Reading a nanobody interface with an FeS cluster biogenesis protein

A lysine on a helix sets a positive charge beside strands rich in aromatic and aliphatic side chains. It marks one edge of the site on our target, an FeS cluster biogenesis domain-containing protein from the Bacteroidota/Chlorobiota group.

Target: MNKFLPLEITSLALQEIKNIKQNKGIPAEYALRIGIRGGGCSASYLIGFDKPKPSDETYEIEDLQILIDKKHLMYLIDLQVDFEETSEGRGFTFTKKTK

Starting nanobody: QVQLVESGGGLVQAGGSLRLSCAASGLDVDDYSMAWFRRAPGKEREFVAAISGDFGPIYYADSVKGRFTISRDHAKNTVSLQMNSLRPEDTAVYYCAAAPPFDFVDVLDEDEYDYWGQGTRVTVSA

Backbone model:
Amino acid sequence: MNKFLPLEITSLALQEIKNIKQNKGIPAEYALRIGIRGGGCSASYLIGFDKPKPSDETYEIEDLQILIDKKHLMYLIDLQVDFEETSEGRGFTFTKKTK
Amino acid sequence: QVQLVESGGGLVQAGGSLRLSCAASGLDVDDYSMAWFRRAPGKEREFVAAISGDFGPIYYADSVKGRFTISRDHAKNTVSLQMNSLRPEDTAVYYCAAAPPFDFVDVLDEDEYDYWGQGTRVTVSA
């Protein structure tokens, strides 16, 4: 049974994640974690490399493993992870898709 | 060994601006998640701003959004906090902190940070 990733990672973001993993020599057992921290009226989306935990749902896209803690899944539905390079900086961005 | 040294604190009038700098040695500021925390007199240390290492997302406490800007300087291996529209409640000792490299961390949680500077004092007068 194929497991659907509940969020989108754009091709540009996916490429940059792979570049970081390779360029920094990130060990093979590390996967990409996408998470959320809520506080009051705002939430913060978090991204980084991490090892799998028993509480994770695991997904795969183009040979990259994605970890999402089960308790975070409902809050990440329809999120888009993109990568931007502008004159003011470069980095990953998070937006909720409206369809 | 890792060392973080803050500078740029001082006395400023309300509405004014200050720029804090954190010089790092023994780590690359681009690889680490870097943050500013502050401790006001008689209060617990609180999160101010963070920038994620290799990924780059930036986070601010609600109380400073729109007034403070965190940035890093590749060439100087520093992290800066530009503080505009300062208020008396911004008076605190400001600390630079670094989290472990490459690991997923909750950048708003002070317990995730292994390395800390000694702090730089900011006083905002009415």

All structures and outcomes here are computed predictions, and nothing was measured. Numbering is sequential along each chain and follows no antibody scheme. Replaced residues are the binder's, and the residues they touch are the target's. Each design is made from, and compared with, the best so far, called the template.

Asp54 in CDR2 touches Ile20 and forms a salt bridge with Lys24, while Phe104 in CDR3 lies across Arg33, Leu46 to Gly48 and Asp50. What is the verdict on Asp54 to Glu with Phe104 to Tyr?

Result: Neutral, as predicted. Glu54 keeps the salt bridge, and Tyr104 covers the same strands plus Gly35. Both conserve the original chemistry, which probably explains the tie.

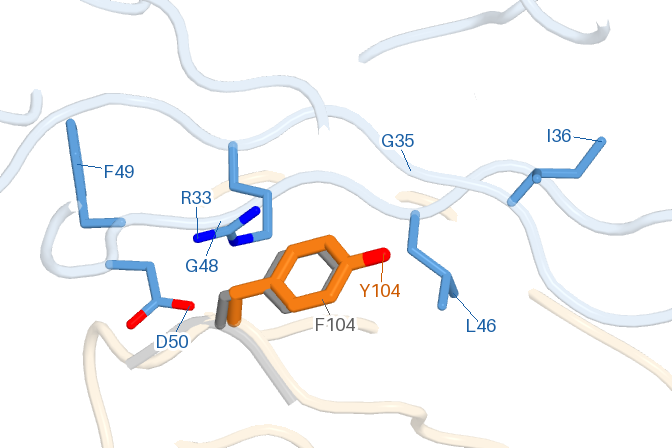
Phe104 to Tyr, with the old side chain gray, the new one orange, and target residues including Arg33, Gly35 and Leu46 blue. Each close-up shows one of several predicted models, with close polar atoms joined by dashes; the description keeps to bonds found in a majority of the models.

Asp31 in CDR1 pairs with Lys24, as Asp54 does. Would Asp31 to Thr with Asp54 to Asn beat the template?

Result: Probably not; it is predicted to fall far short. The binder cannot be placed reliably, perhaps because neither position now offers Lys24 a negative charge.

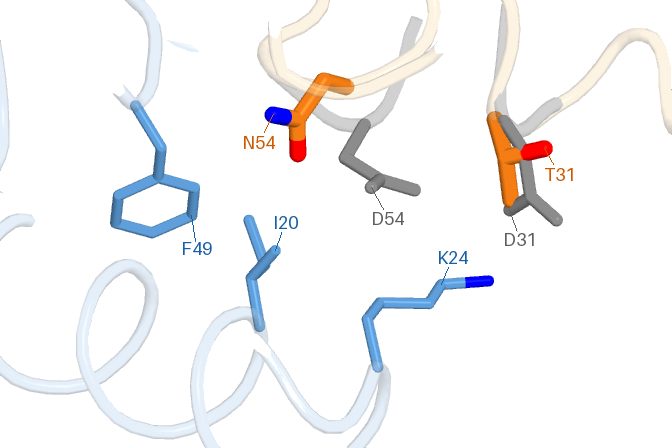
Asp54 to Asn and Asp31 to Thr, laid onto the template's pose near target Ile20, Lys24 and Phe49.

Asp54 meets the target's helix, and Pro57 in CDR2 rests on Ile47 and Phe94. Would I regret ordering Asp54 to Tyr with Pro57 to Gly?

Result: Not really; predicted binding is about the same. Tyr54 gives up the salt bridge but reaches Ile26, and Gly57 has no lasting contact. A gain may be offsetting a loss.

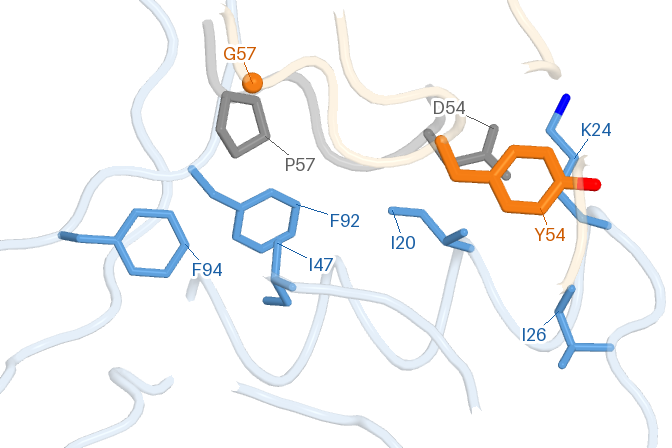
Asp54 to Tyr and Pro57 to Gly near target Lys24, Ile26, Ile47 and Phe94.

Gly56 in CDR2 grazes Gly91, beside Pro57 on Ile47 and Phe94. What is the verdict on Gly56 to Val with Pro57 to Glu?

Result: Detrimental in the prediction, with no dependable pose. Valine may strain the loop, or glutamate may sit badly on a nonpolar patch.

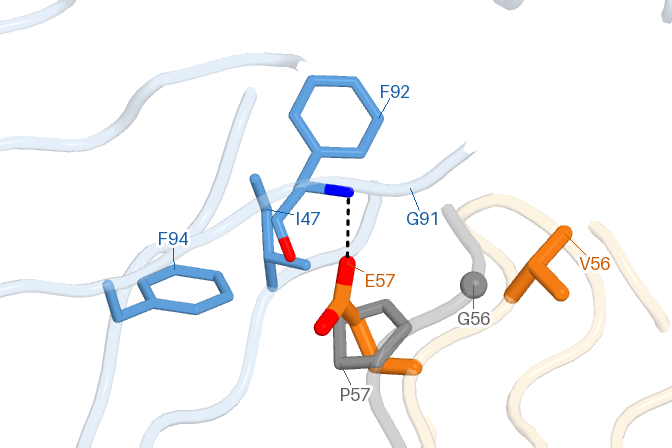
Pro57 to Glu and Gly56 to Val near target Ile47, Gly91 and Phe94.

The template still has Asp54 against Lys24 and Pro57 against Ile47 and Phe94. Would Asp54 to Phe with Pro57 to Thr beat it?

Result: Most likely yes, by a large predicted margin, and this becomes the template. Phe54 lies against Ile20, Lys24 and Ile26. Thr57 stays on Phe94 and hydrogen bonds to the Phe92 backbone, while binder Asp103 gains a bond to Tyr30. Nonpolar burial and the new bonds may both help, though neither replacement is tested alone.

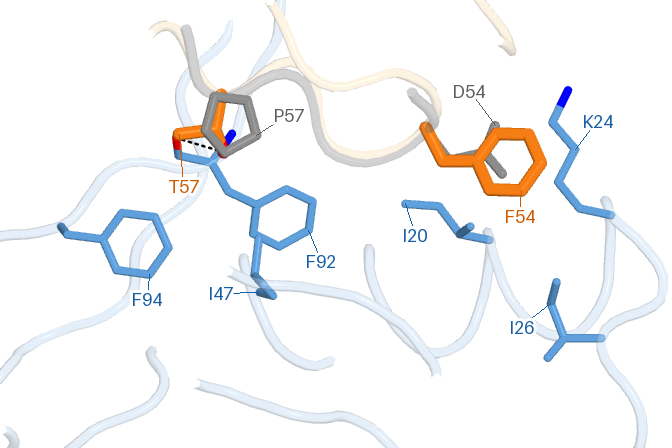
Asp54 to Phe and Pro57 to Thr near target Ile20, Ile26, Phe92 and Phe94.

Ile58 in CDR2 has no stable partner, and Phe102 in CDR3 touches Ile26 and Pro27. Would I regret ordering Ile58 to Arg with Phe102 to Val?

Result: No, predicted binding improves, and both are carried forward. Arg58 hydrogen bonds to the Glu88 backbone, while Val102 only brushes Tyr30 and Phe49. The gain could come from the bond or from an easier fit for CDR3.

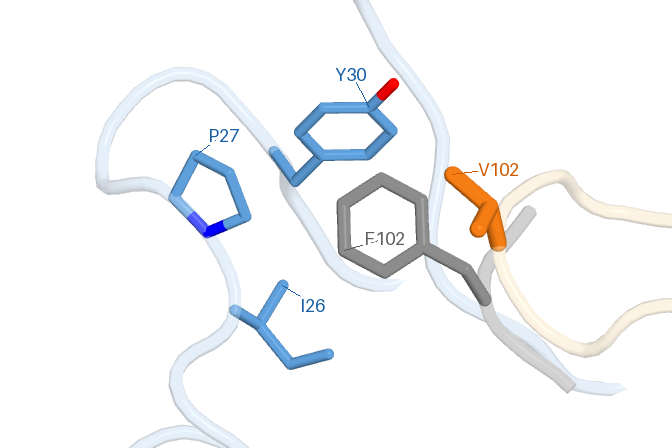
Phe102 to Val near target Ile26, Pro27 and Tyr30.

In CDR3, Asp103 bonds to Tyr30 but sits near the like-charged Asp50, and Leu108 touches Arg37. What is the verdict on Asp103 to Pro with Leu108 to Phe?

Result: Beneficial in the prediction, and both join the template. Pro103 makes only light contact, while Phe108 spreads over Arg37, Ser44 and Leu46. Binder Val102 settles on Phe49, and framework Asp62 loses its bond to Ser42. Less repulsion and broader coverage are plausible reasons.

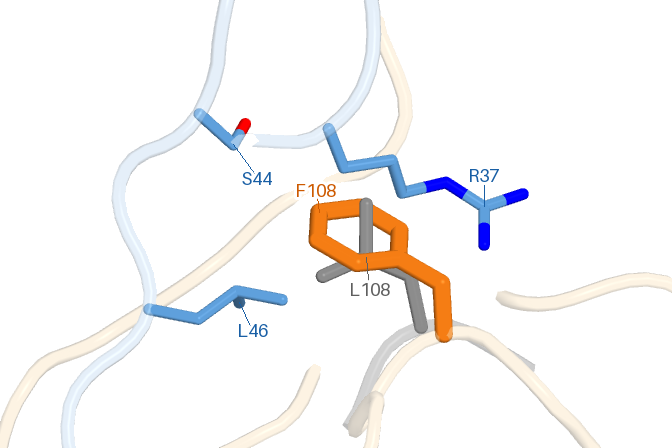
Leu108 to Phe near target Arg37, Ser44 and Leu46.

Asp31 pairs with Lys24, and Val102 now rests on Phe49. Would Asp31 to Phe with Val102 to Asp beat the template?

Result: Probably not; predicted binding is far worse. Phe31 merely skims Lys24, Asp102 disengages, and binder Thr57 and Phe104 lose their bonds to the target backbone. The missing salt bridge and a charge beside Phe49 may each be costly.

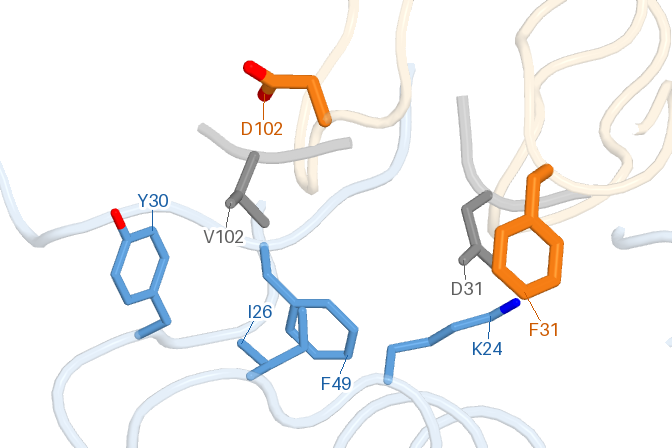
Val102 to Asp and Asp31 to Phe near target Lys24, Tyr30 and Phe49.

Phe55 in CDR2 nestles among Leu32, Ile47, Gly48, Phe49 and Phe92, while Phe104 bonds backbone to backbone with Phe49. Would I regret ordering Phe55 to His with Phe104 to Tyr?

Result: Probably; predicted binding gets much worse. His55 bonds to the Ile47 backbone but leaves Leu32, Gly48 and Phe49, and Tyr104 lacks the backbone bond. Since Tyr104 was tolerated earlier, polar histidine in a greasy pocket is the likelier cause.

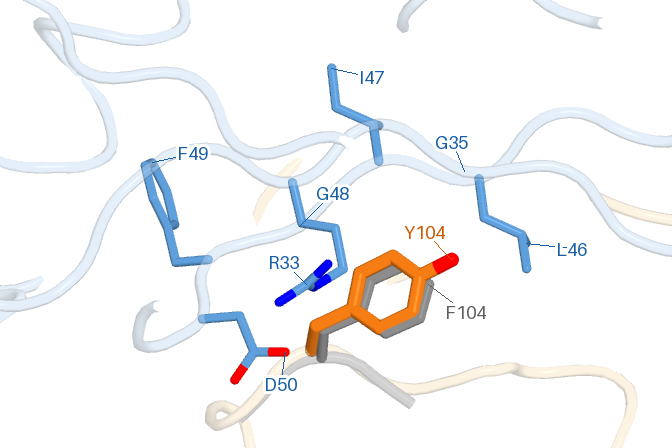
Phe104 to Tyr near target Arg33, Leu46 and Phe49.

Phe54 covers Ile20, Lys24, Ile26 and Phe49, and Phe104 lies beside Arg33. What is the verdict on Phe54 to Leu with Phe104 to Arg?

Result: Detrimental, as modelled. Leu54 keeps the same partners, but Arg104 loses its hold, possibly repelled by Arg33.

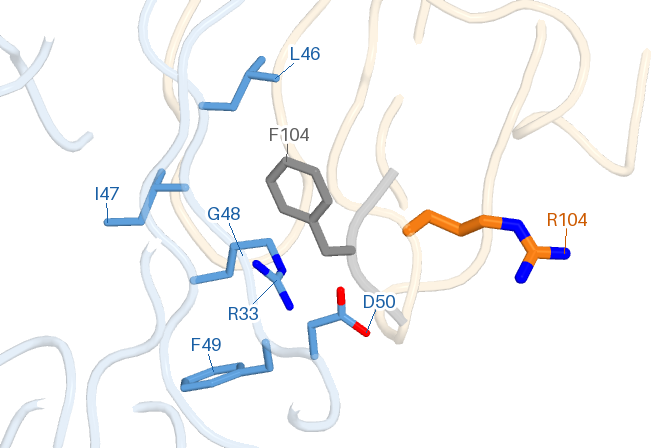
Phe104 to Arg near target Arg33, Leu46 and Asp50.

Thr57 bonds to the Phe92 backbone, and Phe104 reaches Leu46 and Ile47. Would Thr57 to Ile with Phe104 to Val beat the template?

Result: Probably not; it is expected to fall short. Ile57 trades the bond for nonpolar contact, Val104 misses Leu46 and Ile47, and binder Arg58 releases Glu88. Valine may be too short to span the strands.

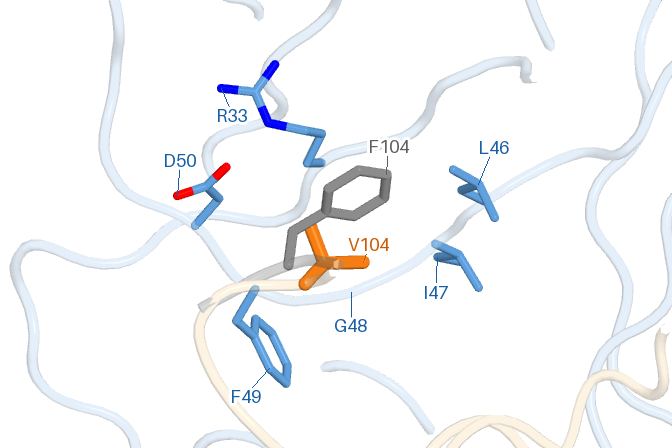
Phe104 to Val near target Arg33, Leu46 and Ile47.

Phe54 leans on the helix and, like Val102, touches Phe49. Would I regret ordering Phe54 to Trp with Val102 to Phe?

Result: Not really; predicted binding hardly changes, so the template stays. Trp54 keeps the same neighbors, and Phe102 adds Ile26 and Tyr30. This edge seems to accept extra bulk without rewarding it.

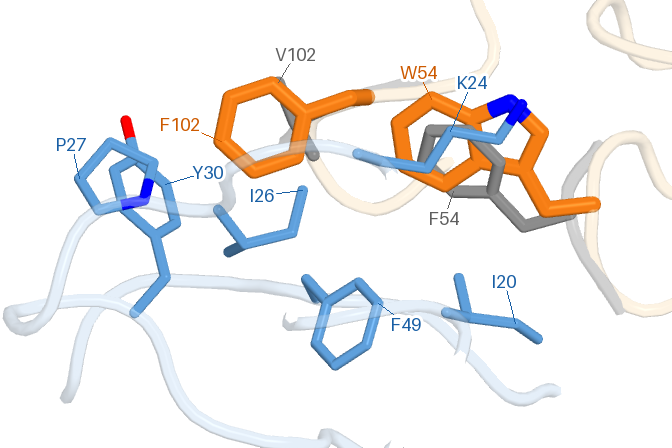
Phe54 to Trp and Val102 to Phe near target Ile20, Ile26, Tyr30 and Phe49.

Arg58 bonds to the Glu88 backbone, and Phe104 spans Arg33 and Leu46. What is the verdict on Arg58 to Leu with Phe104 to Tyr?

Result: Neutral in the prediction. Tyr104 preserves the ring's contacts while Leu58 finds no partner, suggesting that the Glu88 bond is dispensable.

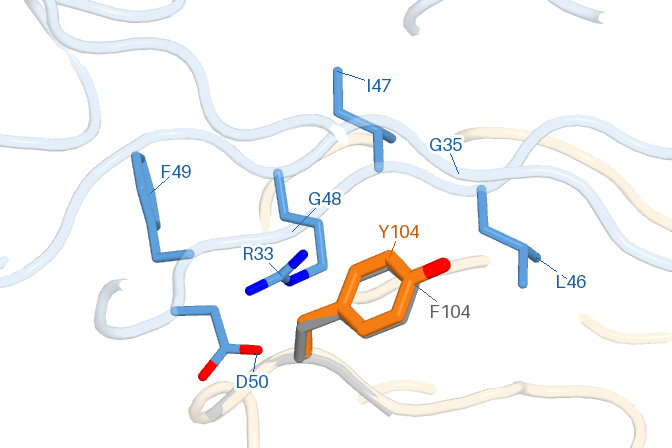
Phe104 to Tyr near target Arg33, Gly48 and Asp50.

Pro103 lightly touches Tyr30, Phe49 and Asp50, and Phe108 covers Arg37, Ser44 and Leu46. Would Pro103 to Tyr with Phe108 to Tyr beat the template?

Result: Probably not; the predicted loss is large. Tyr103 meets Ile26, Pro27 and Tyr30 and bonds to the Phe49 backbone, while Tyr108 bonds to Ser44 but leaves Leu46. Binder Phe54 and Val102 both come off Phe49, so Tyr103 may be crowding them out, though the contacts do not readily explain so large a drop.

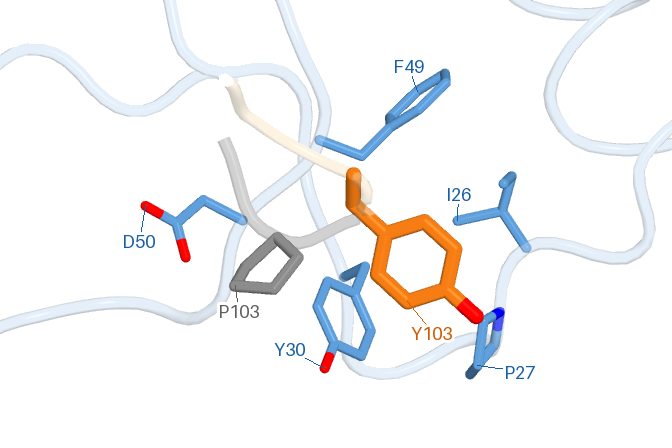
Pro103 to Tyr near target Ile26, Tyr30 and Phe49.

Phe55 fills the pocket between Leu32 and Phe92, and Phe104 lies over Leu46 to Gly48. Would I regret ordering Phe55 to Ser with Phe104 to Ile?

Result: Probably; predicted binding drops sharply. Ile104 retains the old contacts, but Ser55 touches only Phe92, and binder Phe54 shifts from Lys24 and Ile26 toward the vacated pocket. Losing the ring at 55 is the likelier cause.

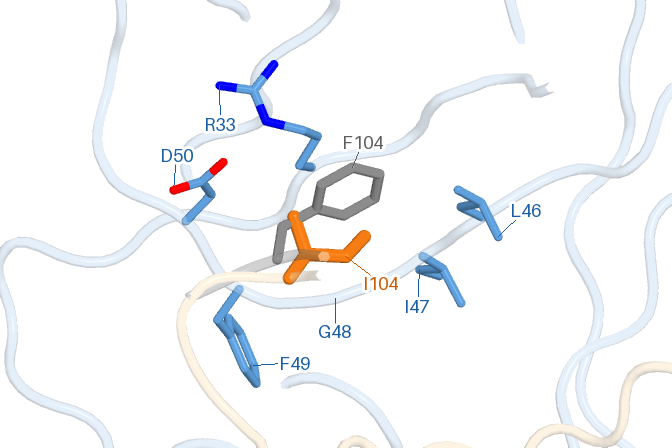
Phe104 to Ile near target Arg33, Leu46 and Gly48.

Arg58 bonds to Glu88, while Tyr59 in CDR2 lies along Ser44 to Leu46 and bonds to the Tyr45 backbone. What is the verdict on Arg58 to Gly with Tyr59 to Val?

Result: Detrimental, as computed. Gly58 disengages, Val59 reaches only Ser44, and binder Thr57 loses its bond to Phe92. Losing tyrosine's grip on the strand probably matters, although glycine could also loosen the loop.

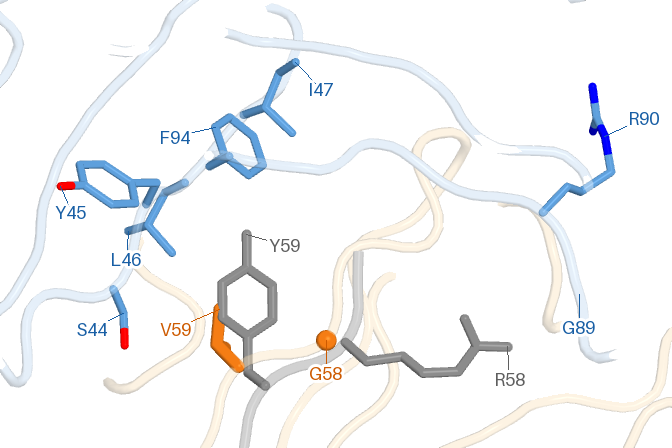
Tyr59 to Val and Arg58 to Gly near target Ser44, Tyr45 and Leu46.

Phe54 sits against Ile20, Lys24, Ile26 and Phe49, and Thr57 bonds to Phe92. Would Phe54 to Leu with Thr57 to Val beat the template?

Result: Probably not; they are predicted to be even. Leu54 covers the same patch, and Val57 stays on Phe94 without the bond. Neither the ring nor the hydroxyl appears essential.

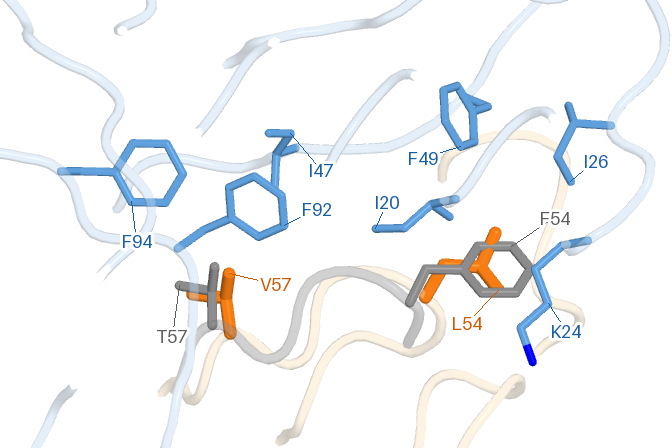
Phe54 to Leu and Thr57 to Val near target Ile20, Ile26, Phe92 and Phe94.

Phe55 reaches Leu32 within its pocket, and Val102 touches Phe49. Would I regret ordering Phe55 to Tyr with Val102 to Phe?

Result: Not really; expected binding is about the same. Tyr55 loses Leu32 but adds a bond to the Phe49 backbone, and Phe102 moves onto Ile26, Pro27 and Tyr30. The pocket seems to tolerate a hydroxyl when the ring remains and a bonding partner is near.

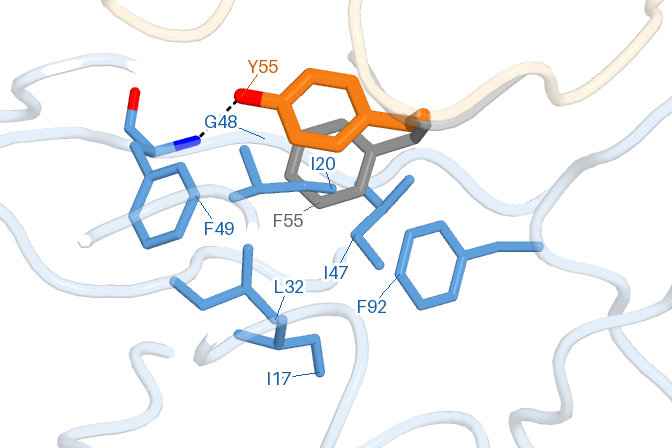
Phe55 to Tyr near target Leu32, Ile47, Phe49 and Phe92.

The best design overall is the seventh, predicted to bind far better than the start. It carries Asp54 to Phe, Pro57 to Thr, Ile58 to Arg, Phe102 to Val, Asp103 to Pro and Leu108 to Phe.

Final nanobody: QVQLVESGGGLVQAGGSLRLSCAASGLDVDDYSMAWFRRAPGKEREFVAAISGFFGTRYYADSVKGRFTISRDHAKNTVSLQMNSLRPEDTAVYYCAAAPPVPFVDVFDEDEYDYWGQGTRVTVSA

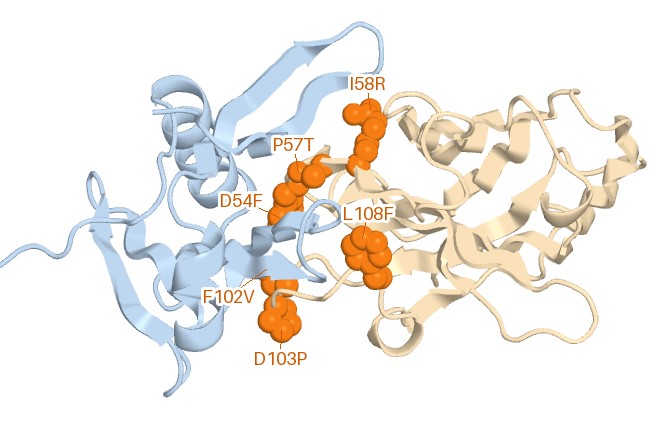
The final complex, with the target pale blue, the binder pale orange and side chains that differ from the start as orange spheres.

What does this target want from a binder? The predictions favor a largely nonpolar face built on binder Phe55, Tyr59 and Phe104, each also hydrogen bonded to the target backbone. Phenylalanine or tyrosine suits 55 and 104. Around that core they favor a sizeable hydrophobic residue at 54, threonine or valine at 57, a nonpolar residue at 102, proline at 103 and phenylalanine at 108. Binder Asp31 and the never-varied Asp106 pair with target Lys24 and Arg37, while 58 accepts arginine or leucine.

The predictions disfavor histidine or serine at 55, arginine or valine at 104, valine at 59, acids at 57, 102 or 103, tyrosines at 103 and 108 together, and leaving target Lys24 without an acidic partner. Because every replacement came in a pair, these preferences for single positions remain inferences.